Engineer: The target is a DNA-binding LytR/AlgR family response regulator from Aurantimonadaceae: MKILIVEDEPIIAIDLEDIVLSQVGAAEVLVVDSLDAALSSLAGGIDFALLDIALGSAGETSLPIAQRLLRDRVPFCFVSSSLDNLPATFNAVPKVSKPFRPEQVAELLPVAA

The starting design is an antibody Fv, numbered sequentially along each chain: VH: QVQLQESGPGLVKPSETLSLTCTVSGFSLDIIVVHWVRQAPGKGLEWLGVISLSGLTGYNTPFTSRLTISVDTSKNQFSLKLSSVTAADTAVYYCARLLYLGNSHWGQGTLVTVSS VL: EIVLTQSPDFQSVTPKEKVTITCRASQSVSFHLHWYQQKPDQSPKLLIKHADLLESGIPSRFSGSGSGTDFTLTINSLEAEDAATYYCQQSQSFPYTFGQGTKLEIK

Folding the sequences together gives this model.
């Protein structure tokens, strides 16, 4: 199972990686900090994603990744401090506000069948 | 049960590099994120830094020029190198997994003495 | 950097008494504050995570409370084996920091 984490703050990215691998021990985790790296990661296929919305400077966001994952029916959730003003197309997507307790993220991760 | 074990030389000369290894073992475990913490004799705990298996790091500010934390995923080993050591770097050094869904795990610690 | 200040630095206590240790953060750490116990010549042991969650295997006489900048560790009915040094630690931002420690000893 390949899980993509898109997060530009190292402390949060490390926390998310630890949560994912603790919950889904066999997962292959990819951690990226930019929109371009996230788009490149999709070429190999992914099974799930954790997306921060705001990435770095200059107003860059992960929303293009989120739209692509919706189109391709790949499950994902947002983990962000900025969940207001999301387009309505994302209303059904699970969301976790920062700061978060680890369990809030863990409960949204896929489980082994 | 998860075990973390620090290893390395107990004595390091001033101005040289302190090198430590944290080896992770256990019945059924992948340790994913390893923190390094030290404690000078009779003093409090000092966080040094963290590394994940993907190679993401964070360092305590005073150490950013002297400290390197690394991981060898093929060996499930984490390493710490602290350059240009002085007597102030004499401490017990711990590797630990902190603040995850399950329990925390700490190594037993290894004393490193910086002395001529 | 977030400074954690514990109070008191040292306390001598009688068994069965209630003990309260405080930790004040220089800026908000939300609920990302944790408590450790360290006995002489031993590694630290996590007691309380995320302000108020008791770690598995820790006696129920230990409890934590607080959020933001002010946090408390409580030991109800102190036992002799609770003689140790206690540290708070924040994980809100890098660098992670520890309080200076509170040493408890038995009268």
């Amino acid at each position: 199972m390949k899980i993509l984490i898109v997060e530009d703050e190292p402390i949060i990215a490390i926390d998310l990686e630890d949560i994912v691998l603790s919950q889904v021990g066999a997962a292959e985790v990819l951690v990226v900090d930019s929109l371009d790296a996230a788009l490149s990661s999709l070429a190999g296929g992914i099974d799930f994603a954790l997306l921060d919305i705001a990435l770095g400077s200059a107003g860059e966001t992960s929303l293009p990744i989120a739209q692509r994952l919706l189109r391709d029916r790949v499950p994902f959730c947002f983990v962000s401090s900025s969940l207001d003003n999301l387009p309505a197309t994302f209303n059904a997507v699970p969301k976790v506000s920062k700061p978060f307790r680890p369990e809030q993220v863990a409960e949204l991760l896929p489980v082994a069948a | 049960q998860v075990q973390l074990q620090e290893s390395g030389p107990g004595l390091v000369k001033p101005s040289e590099t302190l090198s430590l290894t944290c080896t992770v073992s256990g019945f059924s475990l992948d340790i994913i994120v390893v923190h390094w913490v030290r404690q000078a004799p009779g003093k409090g705990l000092e966080w040094l830094g963290v590394i994940s298996l993907s190679g993401l790091t964070g360092y305590n500010t005073p150490f950013t020029s002297r400290l390197t934390i690394s991981v060898d995923t093929s060996k499930n080993q984490f390493s710490l190198k602290l350059s240009s050591v002085t007597a102030a770097d004499t401490a017990v050094y711990y590797c630990a997994r902190l603040l995850y869904l399950g329990n925390s795990h700490w190594g037993q610690g290894t004393l490193v003495t910086v002395s001529s | 950097e977030i400074v954690l200040t514990q109070s008191p630095d040292f306390q001598s206590v009688t068994p069965k008494e209630k003990v309260t240790i405080t930790c004040r953060a220089s800026q908000s750490v939300s609920f990302h504050l944790h408590w450790y116990q360290q006995k002489p010549d031993q590694s630290p042991k996590l007691l309380i995570k995320h302000a108020d969650l008791l770690e598995s295997g820790i006696p129920s006489r230990f409890s934590g409370s607080g959020s933001g900048t002010d946090f408390t560790l409580t030991i109800n009915s102190l036992e002799a084996e609770d003689a140790a040094t206690y540290y708070c630690q924040q994980s809100q931002s890098f660098p992670y920091t520890f309080g200076q420690g509170t040493k408890l000893e038995i009268k």

How does it sit?

Analyst: VH lies along the target helix bearing Ile14, Glu17 and Asp18, with VH Arg97 forming a salt bridge to Asp18. VL covers target Ile11 and the loop from Pro99 to Arg101. All structures and outcomes here are computed, with nothing measured in a lab.

Engineer: What does VL p.Ser91Met do?

Analyst: This CDR-L3 serine only grazes target Ile11. The mutant is predicted to bind far worse and cannot be placed reliably. Methionine may need more room than the position offers.

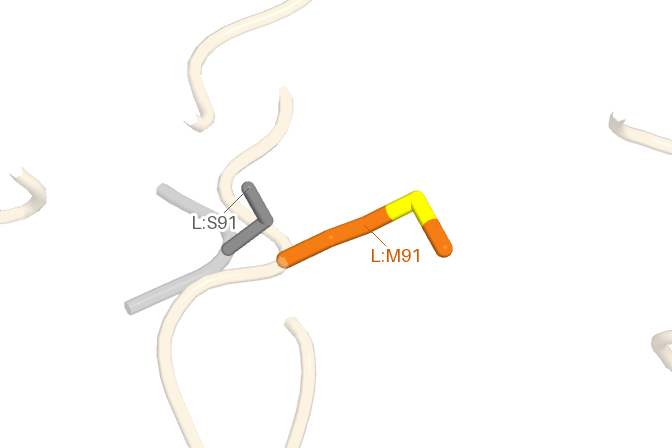
VL p.Ser91Met, with the old side chain gray and the new one orange; target residues, blue in close-ups, are too distant to appear here. Only one of the repeated predictions is pictured each time, with dashes for its possible hydrogen bonds; the text counts only contacts that most of the models share.

Engineer: And VH p.Thr57Arg?

Analyst: The threonine, in CDR-H2, brushes target Pro10 and Ile14. Predicted binding is reduced. No dependable pose emerges, but a long, charged side chain plausibly suits those nonpolar neighbors poorly.

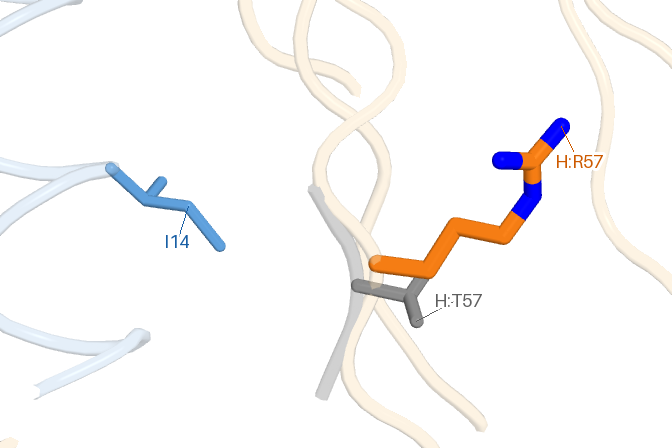
VH p.Thr57Arg beside target Ile14.

Engineer: What about VL p.Leu53Glu?

Analyst: This CDR-L2 leucine makes marginal contact with target Arg101. The substitution is predicted to boost binding, giving the best design so far. Glutamate joins VL Asp52 in forming a salt bridge to Arg101, which apparently outweighs the like charge of nearby target Glu103.

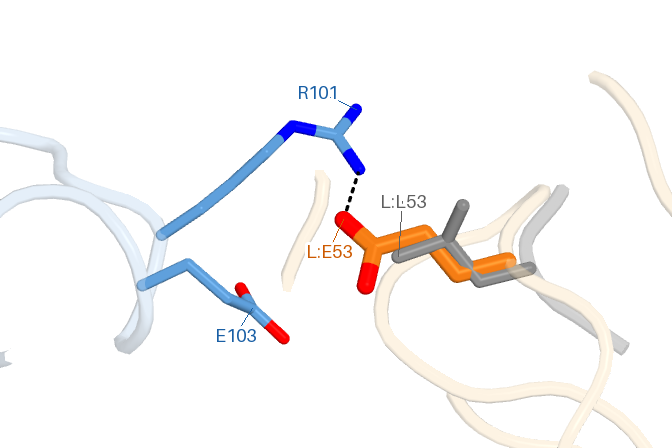
VL p.Leu53Glu with target Arg101 and Glu103.

Engineer: On that design, how does VL p.Phe31Glu fare?

Analyst: The CDR-L1 phenylalanine rests against target Pro99, Phe100 and Arg101. Computed binding goes down sharply, leaving no trustworthy pose. An acid near Arg101 probably cannot replace the ring's broad contact with the loop.

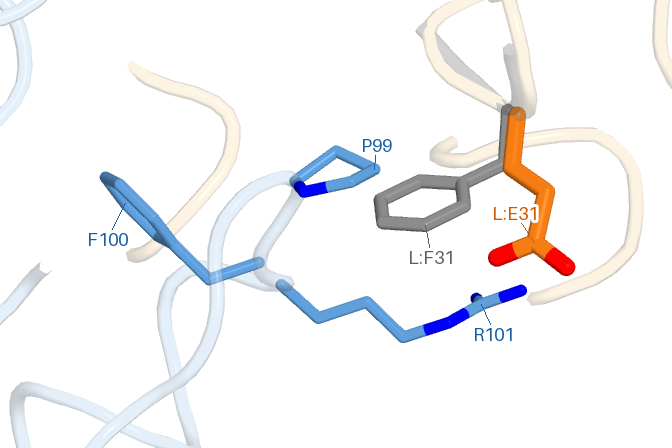
VL p.Phe31Glu laid onto the earlier design's pose, with target Pro99, Phe100 and Arg101.

Engineer: What happens with VH p.Ser54Tyr?

Analyst: This CDR-H2 serine makes two hydrogen bonds with target Glu17, one involving backbone. Predicted binding is greatly reduced, and the arrangement of the complex becomes uncertain. Tyrosine also has a hydroxyl, but likely holds it too far out, on a ring that crowds the site.

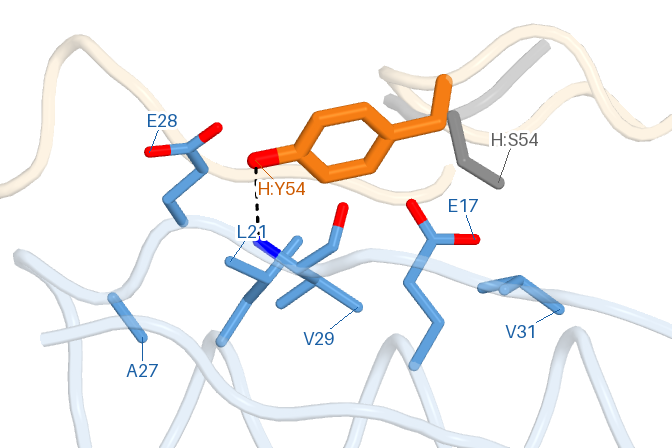
VH p.Ser54Tyr near target Glu17, Leu21 and Val31.

Engineer: And VH p.Leu99Tyr + VL p.His32Arg?

Analyst: VH Leu99, in CDR-H3, lies against target Asp15 and Asp18, while VL His32, in CDR-L1, skims Pro99 and Phe100. The mutant is predicted to bind better, so both substitutions carry forward. The tyrosine contacts target Asp18 and Ser22, hydrogen-bonding to the latter. The arginine makes a salt bridge to Asp15 and a hydrogen bond to the Phe100 backbone. Polar partners seem to suit this acidic patch, though neither substitution can be credited alone.

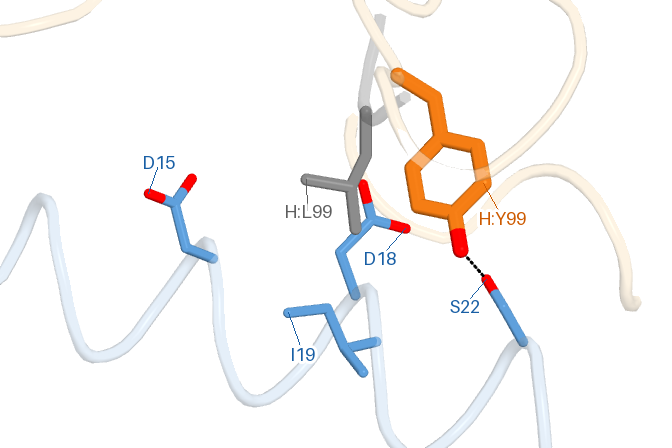
VH p.Leu99Tyr with target Asp15, Asp18, Ile19 and Ser22.

Engineer: How about VH p.Ser52Arg?

Analyst: This CDR-H2 serine sits against target Ile14 and hydrogen-bonds to Glu17. The substitution is predicted to diminish binding severely, with no reliable pose. Arginine could in principle pair with Glu17, so its size is the likelier problem.

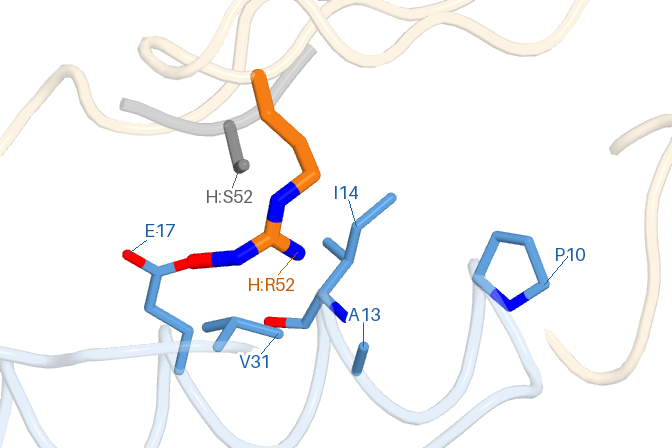
VH p.Ser52Arg near target Ala13, Ile14 and Glu17.

Engineer: What comes of VH p.Ile32His + VL p.Phe31Tyr?

Analyst: VH Ile32, in CDR-H1, touches target Leu21, and VL Phe31 covers Pro99 through Arg101. Predicted binding is essentially unchanged, and the pair is not kept. The histidine contacts target Leu21 and Ser22 and hydrogen-bonds to Asp18. The tyrosine still covers the loop and adds hydrogen bonds to its backbone. Meanwhile VH Tyr99 loses its packing against Asp18 and Ser22, so gains and losses may cancel.

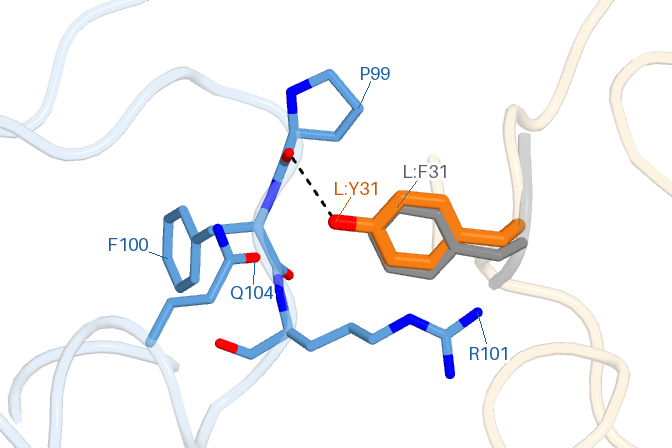
VL p.Phe31Tyr with target Pro99, Phe100, Arg101 and Gln104.

Engineer: What does VH p.Ser54Gly do?

Analyst: Here the serine has its two hydrogen bonds to target Glu17. Computed binding goes down. Glycine keeps only the backbone bond, and VH Tyr99 loses packing against target Asp18 and Ser22. Taken with the tyrosine mutant at this position, that suggests a need for a side chain both small and able to hydrogen-bond.

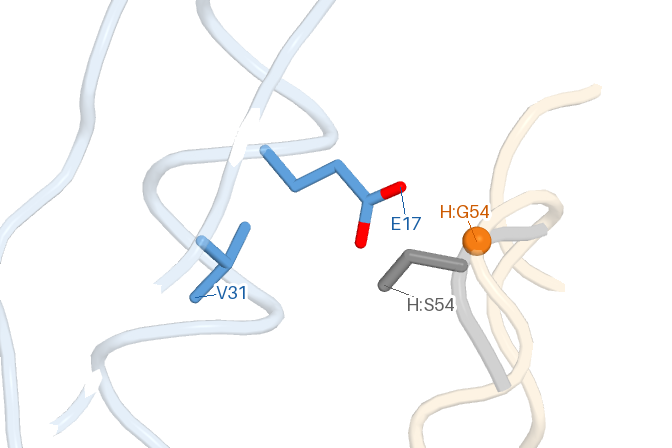
VH p.Ser54Gly with target Glu17 and Val31.

Engineer: And VH p.Ile32His by itself?

Analyst: The isoleucine leans on target Leu21. Predicted binding is improved, making this the best design so far. Histidine simply touches Leu21 too, so the contacts do not explain the gain. The comparison does suggest that VL p.Phe31Tyr offsets this benefit in the earlier pair, despite its extra hydrogen bonds.

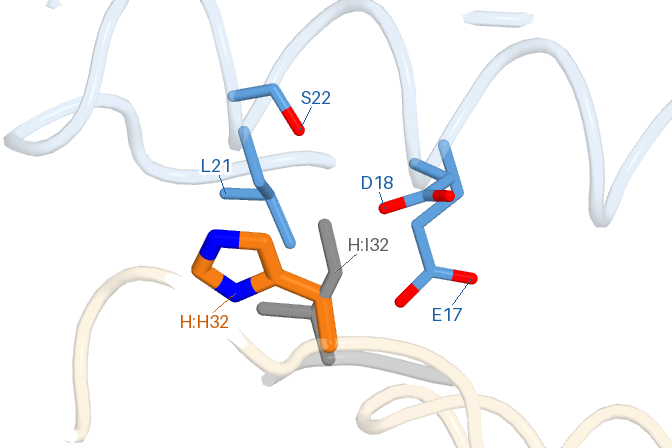
VH p.Ile32His with target Glu17, Asp18, Leu21 and Ser22.

Engineer: How does VH p.Tyr100Lys compare with that?

Analyst: This CDR-H3 tyrosine hardly reaches target Asp18. Computed binding stays about level, so tyrosine remains. Lysine lies against target Asp15 and forms a salt bridge, perhaps adding little because VL Arg32 already pairs with that acid.

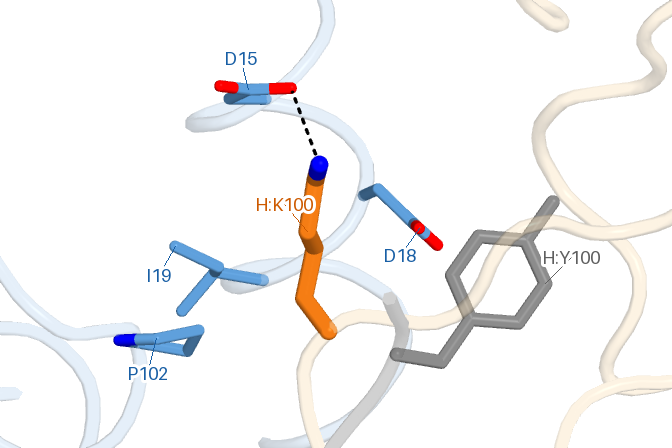
VH p.Tyr100Lys with target Asp15, Asp18, Ile19 and Pro102.

Engineer: What about VH p.Leu56Tyr?

Analyst: The CDR-H2 leucine nestles against target Ala13, Ile14 and Val31. This mutant is predicted to bind worse. Tyrosine retains those contacts and reaches Pro10, but VH Ser52 loses its contact with Ile14. The larger ring may disturb its neighbor's fit.

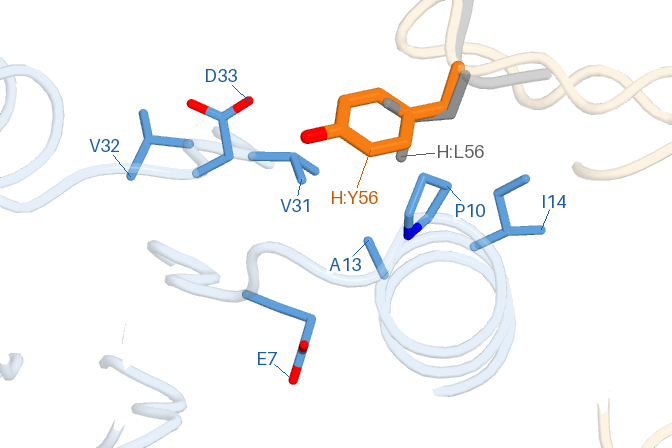
VH p.Leu56Tyr near target Pro10, Ala13, Ile14 and Val31.

Engineer: And VH p.Ser52Tyr?

Analyst: That serine touches target Ile14 and hydrogen-bonds to Glu17. Computed binding goes down steeply. Tyrosine meets target Ala13, Ile14 and Val31 and bonds to the Ile14 backbone, but the pose shifts. VH Ser54 loses both bonds to Glu17, and VH Val33 loses contact with Asp18. As with arginine, bulk here seems incompatible with the close fit around Glu17.

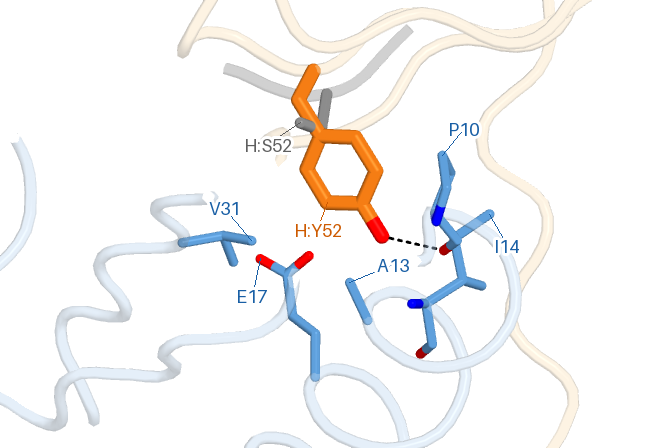
VH p.Ser52Tyr, the old binder laid onto the new pose, near target Ala13, Ile14, Glu17 and Val31.

Engineer: What happens with VH p.Ser54Asn + VL p.Phe31Ile?

Analyst: The serine bonds twice to target Glu17, and the phenylalanine spans Pro99 through Arg101. Together the substitutions are predicted to diminish binding. Asparagine keeps both bonds and also presses against Glu17, whereas isoleucine reaches only Arg101. Lost loop coverage is a plausible cause, although asparagine could contribute.

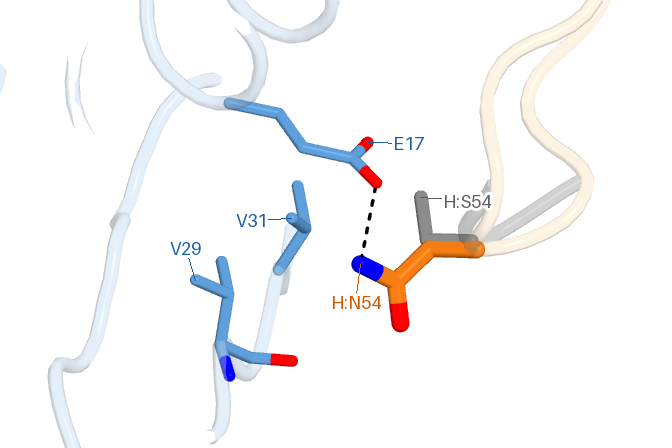
VH p.Ser54Asn with target Glu17, Val29 and Val31.

Engineer: How about VH p.Val33Thr + VL p.Arg32Asp?

Analyst: The CDR-H1 valine contacts target Ile14 and Asp18, and the arginine holds Asp15 and the Phe100 backbone. Predicted binding is about the same, and neither substitution is kept. Threonine gives up Ile14 but hydrogen-bonds to Asp18, while aspartate merely grazes Pro99. VH His32 gains contacts with target Asp18 and Ser22, and VH Tyr99 bonds to Asp15, possibly compensating for the lost salt bridge.

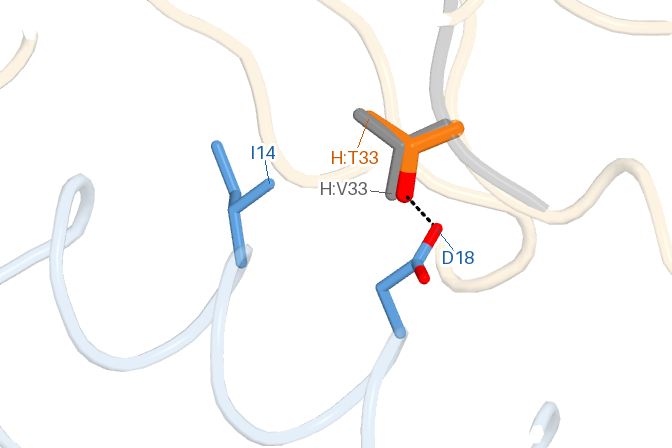
VH p.Val33Thr with target Ile14 and Asp18.

Engineer: And VL p.Phe31Met + VL p.Tyr96Trp?

Analyst: The phenylalanine lies across target Pro99 through Arg101, and the CDR-L3 tyrosine meets Ile11. The mutant is predicted to bind much worse. Methionine retains only Arg101, while tryptophan still touches Ile11. Reduced loop contact, tryptophan's bulk or both could be responsible.

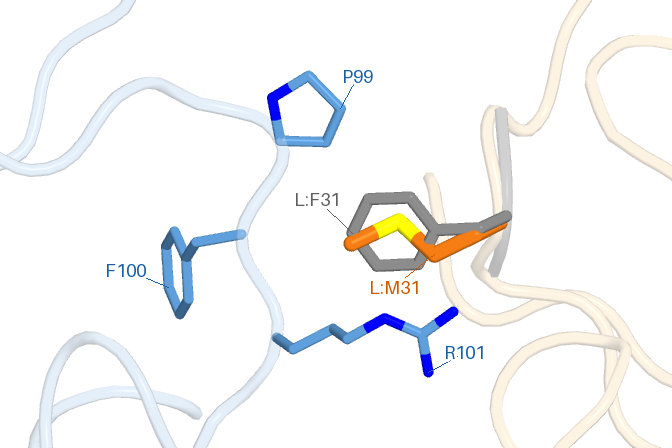
VL p.Phe31Met with target Pro99, Phe100 and Arg101.

Engineer: Which design is best overall?

Analyst: The one carrying VH p.Ile32His + VH p.Leu99Tyr + VL p.His32Arg + VL p.Leu53Glu. It has a confidently modelled interface and is predicted to bind far better than the start: VH: QVQLQESGPGLVKPSETLSLTCTVSGFSLDIHVVHWVRQAPGKGLEWLGVISLSGLTGYNTPFTSRLTISVDTSKNQFSLKLSSVTAADTAVYYCARLYYLGNSHWGQGTLVTVSS VL: EIVLTQSPDFQSVTPKEKVTITCRASQSVSFRLHWYQQKPDQSPKLLIKHADELESGIPSRFSGSGSGTDFTLTINSLEAEDAATYYCQQSQSFPYTFGQGTKLEIK

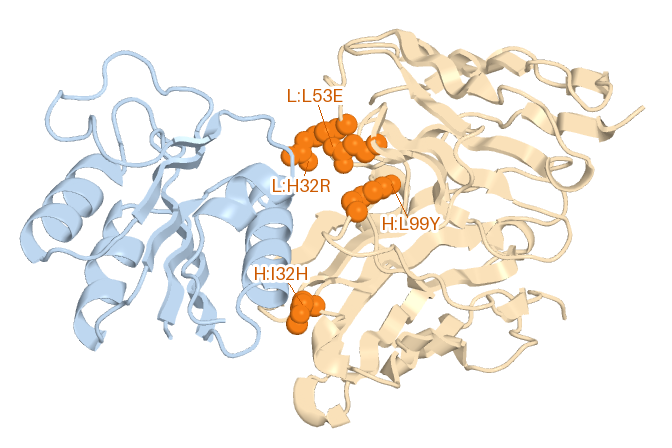
The whole final complex, target pale blue and binder pale orange, with side chains that differ from the start as orange spheres.

Engineer: So what does this target want from a binder?

Analyst: Along the target helix, the predictions favor small hydrogen-bonding residues facing Glu17, namely VH Ser52 and Ser54, with aliphatic VH Leu56 on the nonpolar patch around Ile14. They favor VH His32 beside target Leu21, and polar or basic partners for Asp15, Asp18 and Ser22. VH Arg97, VH Tyr99 and VL Arg32 supply those, although that network tolerates some rearrangement. At the target loop, they favor the ring of VL Phe31 across Pro99 through Arg101, with the acids VL Asp52 and Glu53 pairing with Arg101.

They disfavor large side chains at VH 52, 54 and 57 and VL 91, tyrosine at VH 56, glycine at VH 54, and removing the ring at VL 31. Extra contacts are not expected to help binding when they cost the existing fit around target Ile14 and Glu17.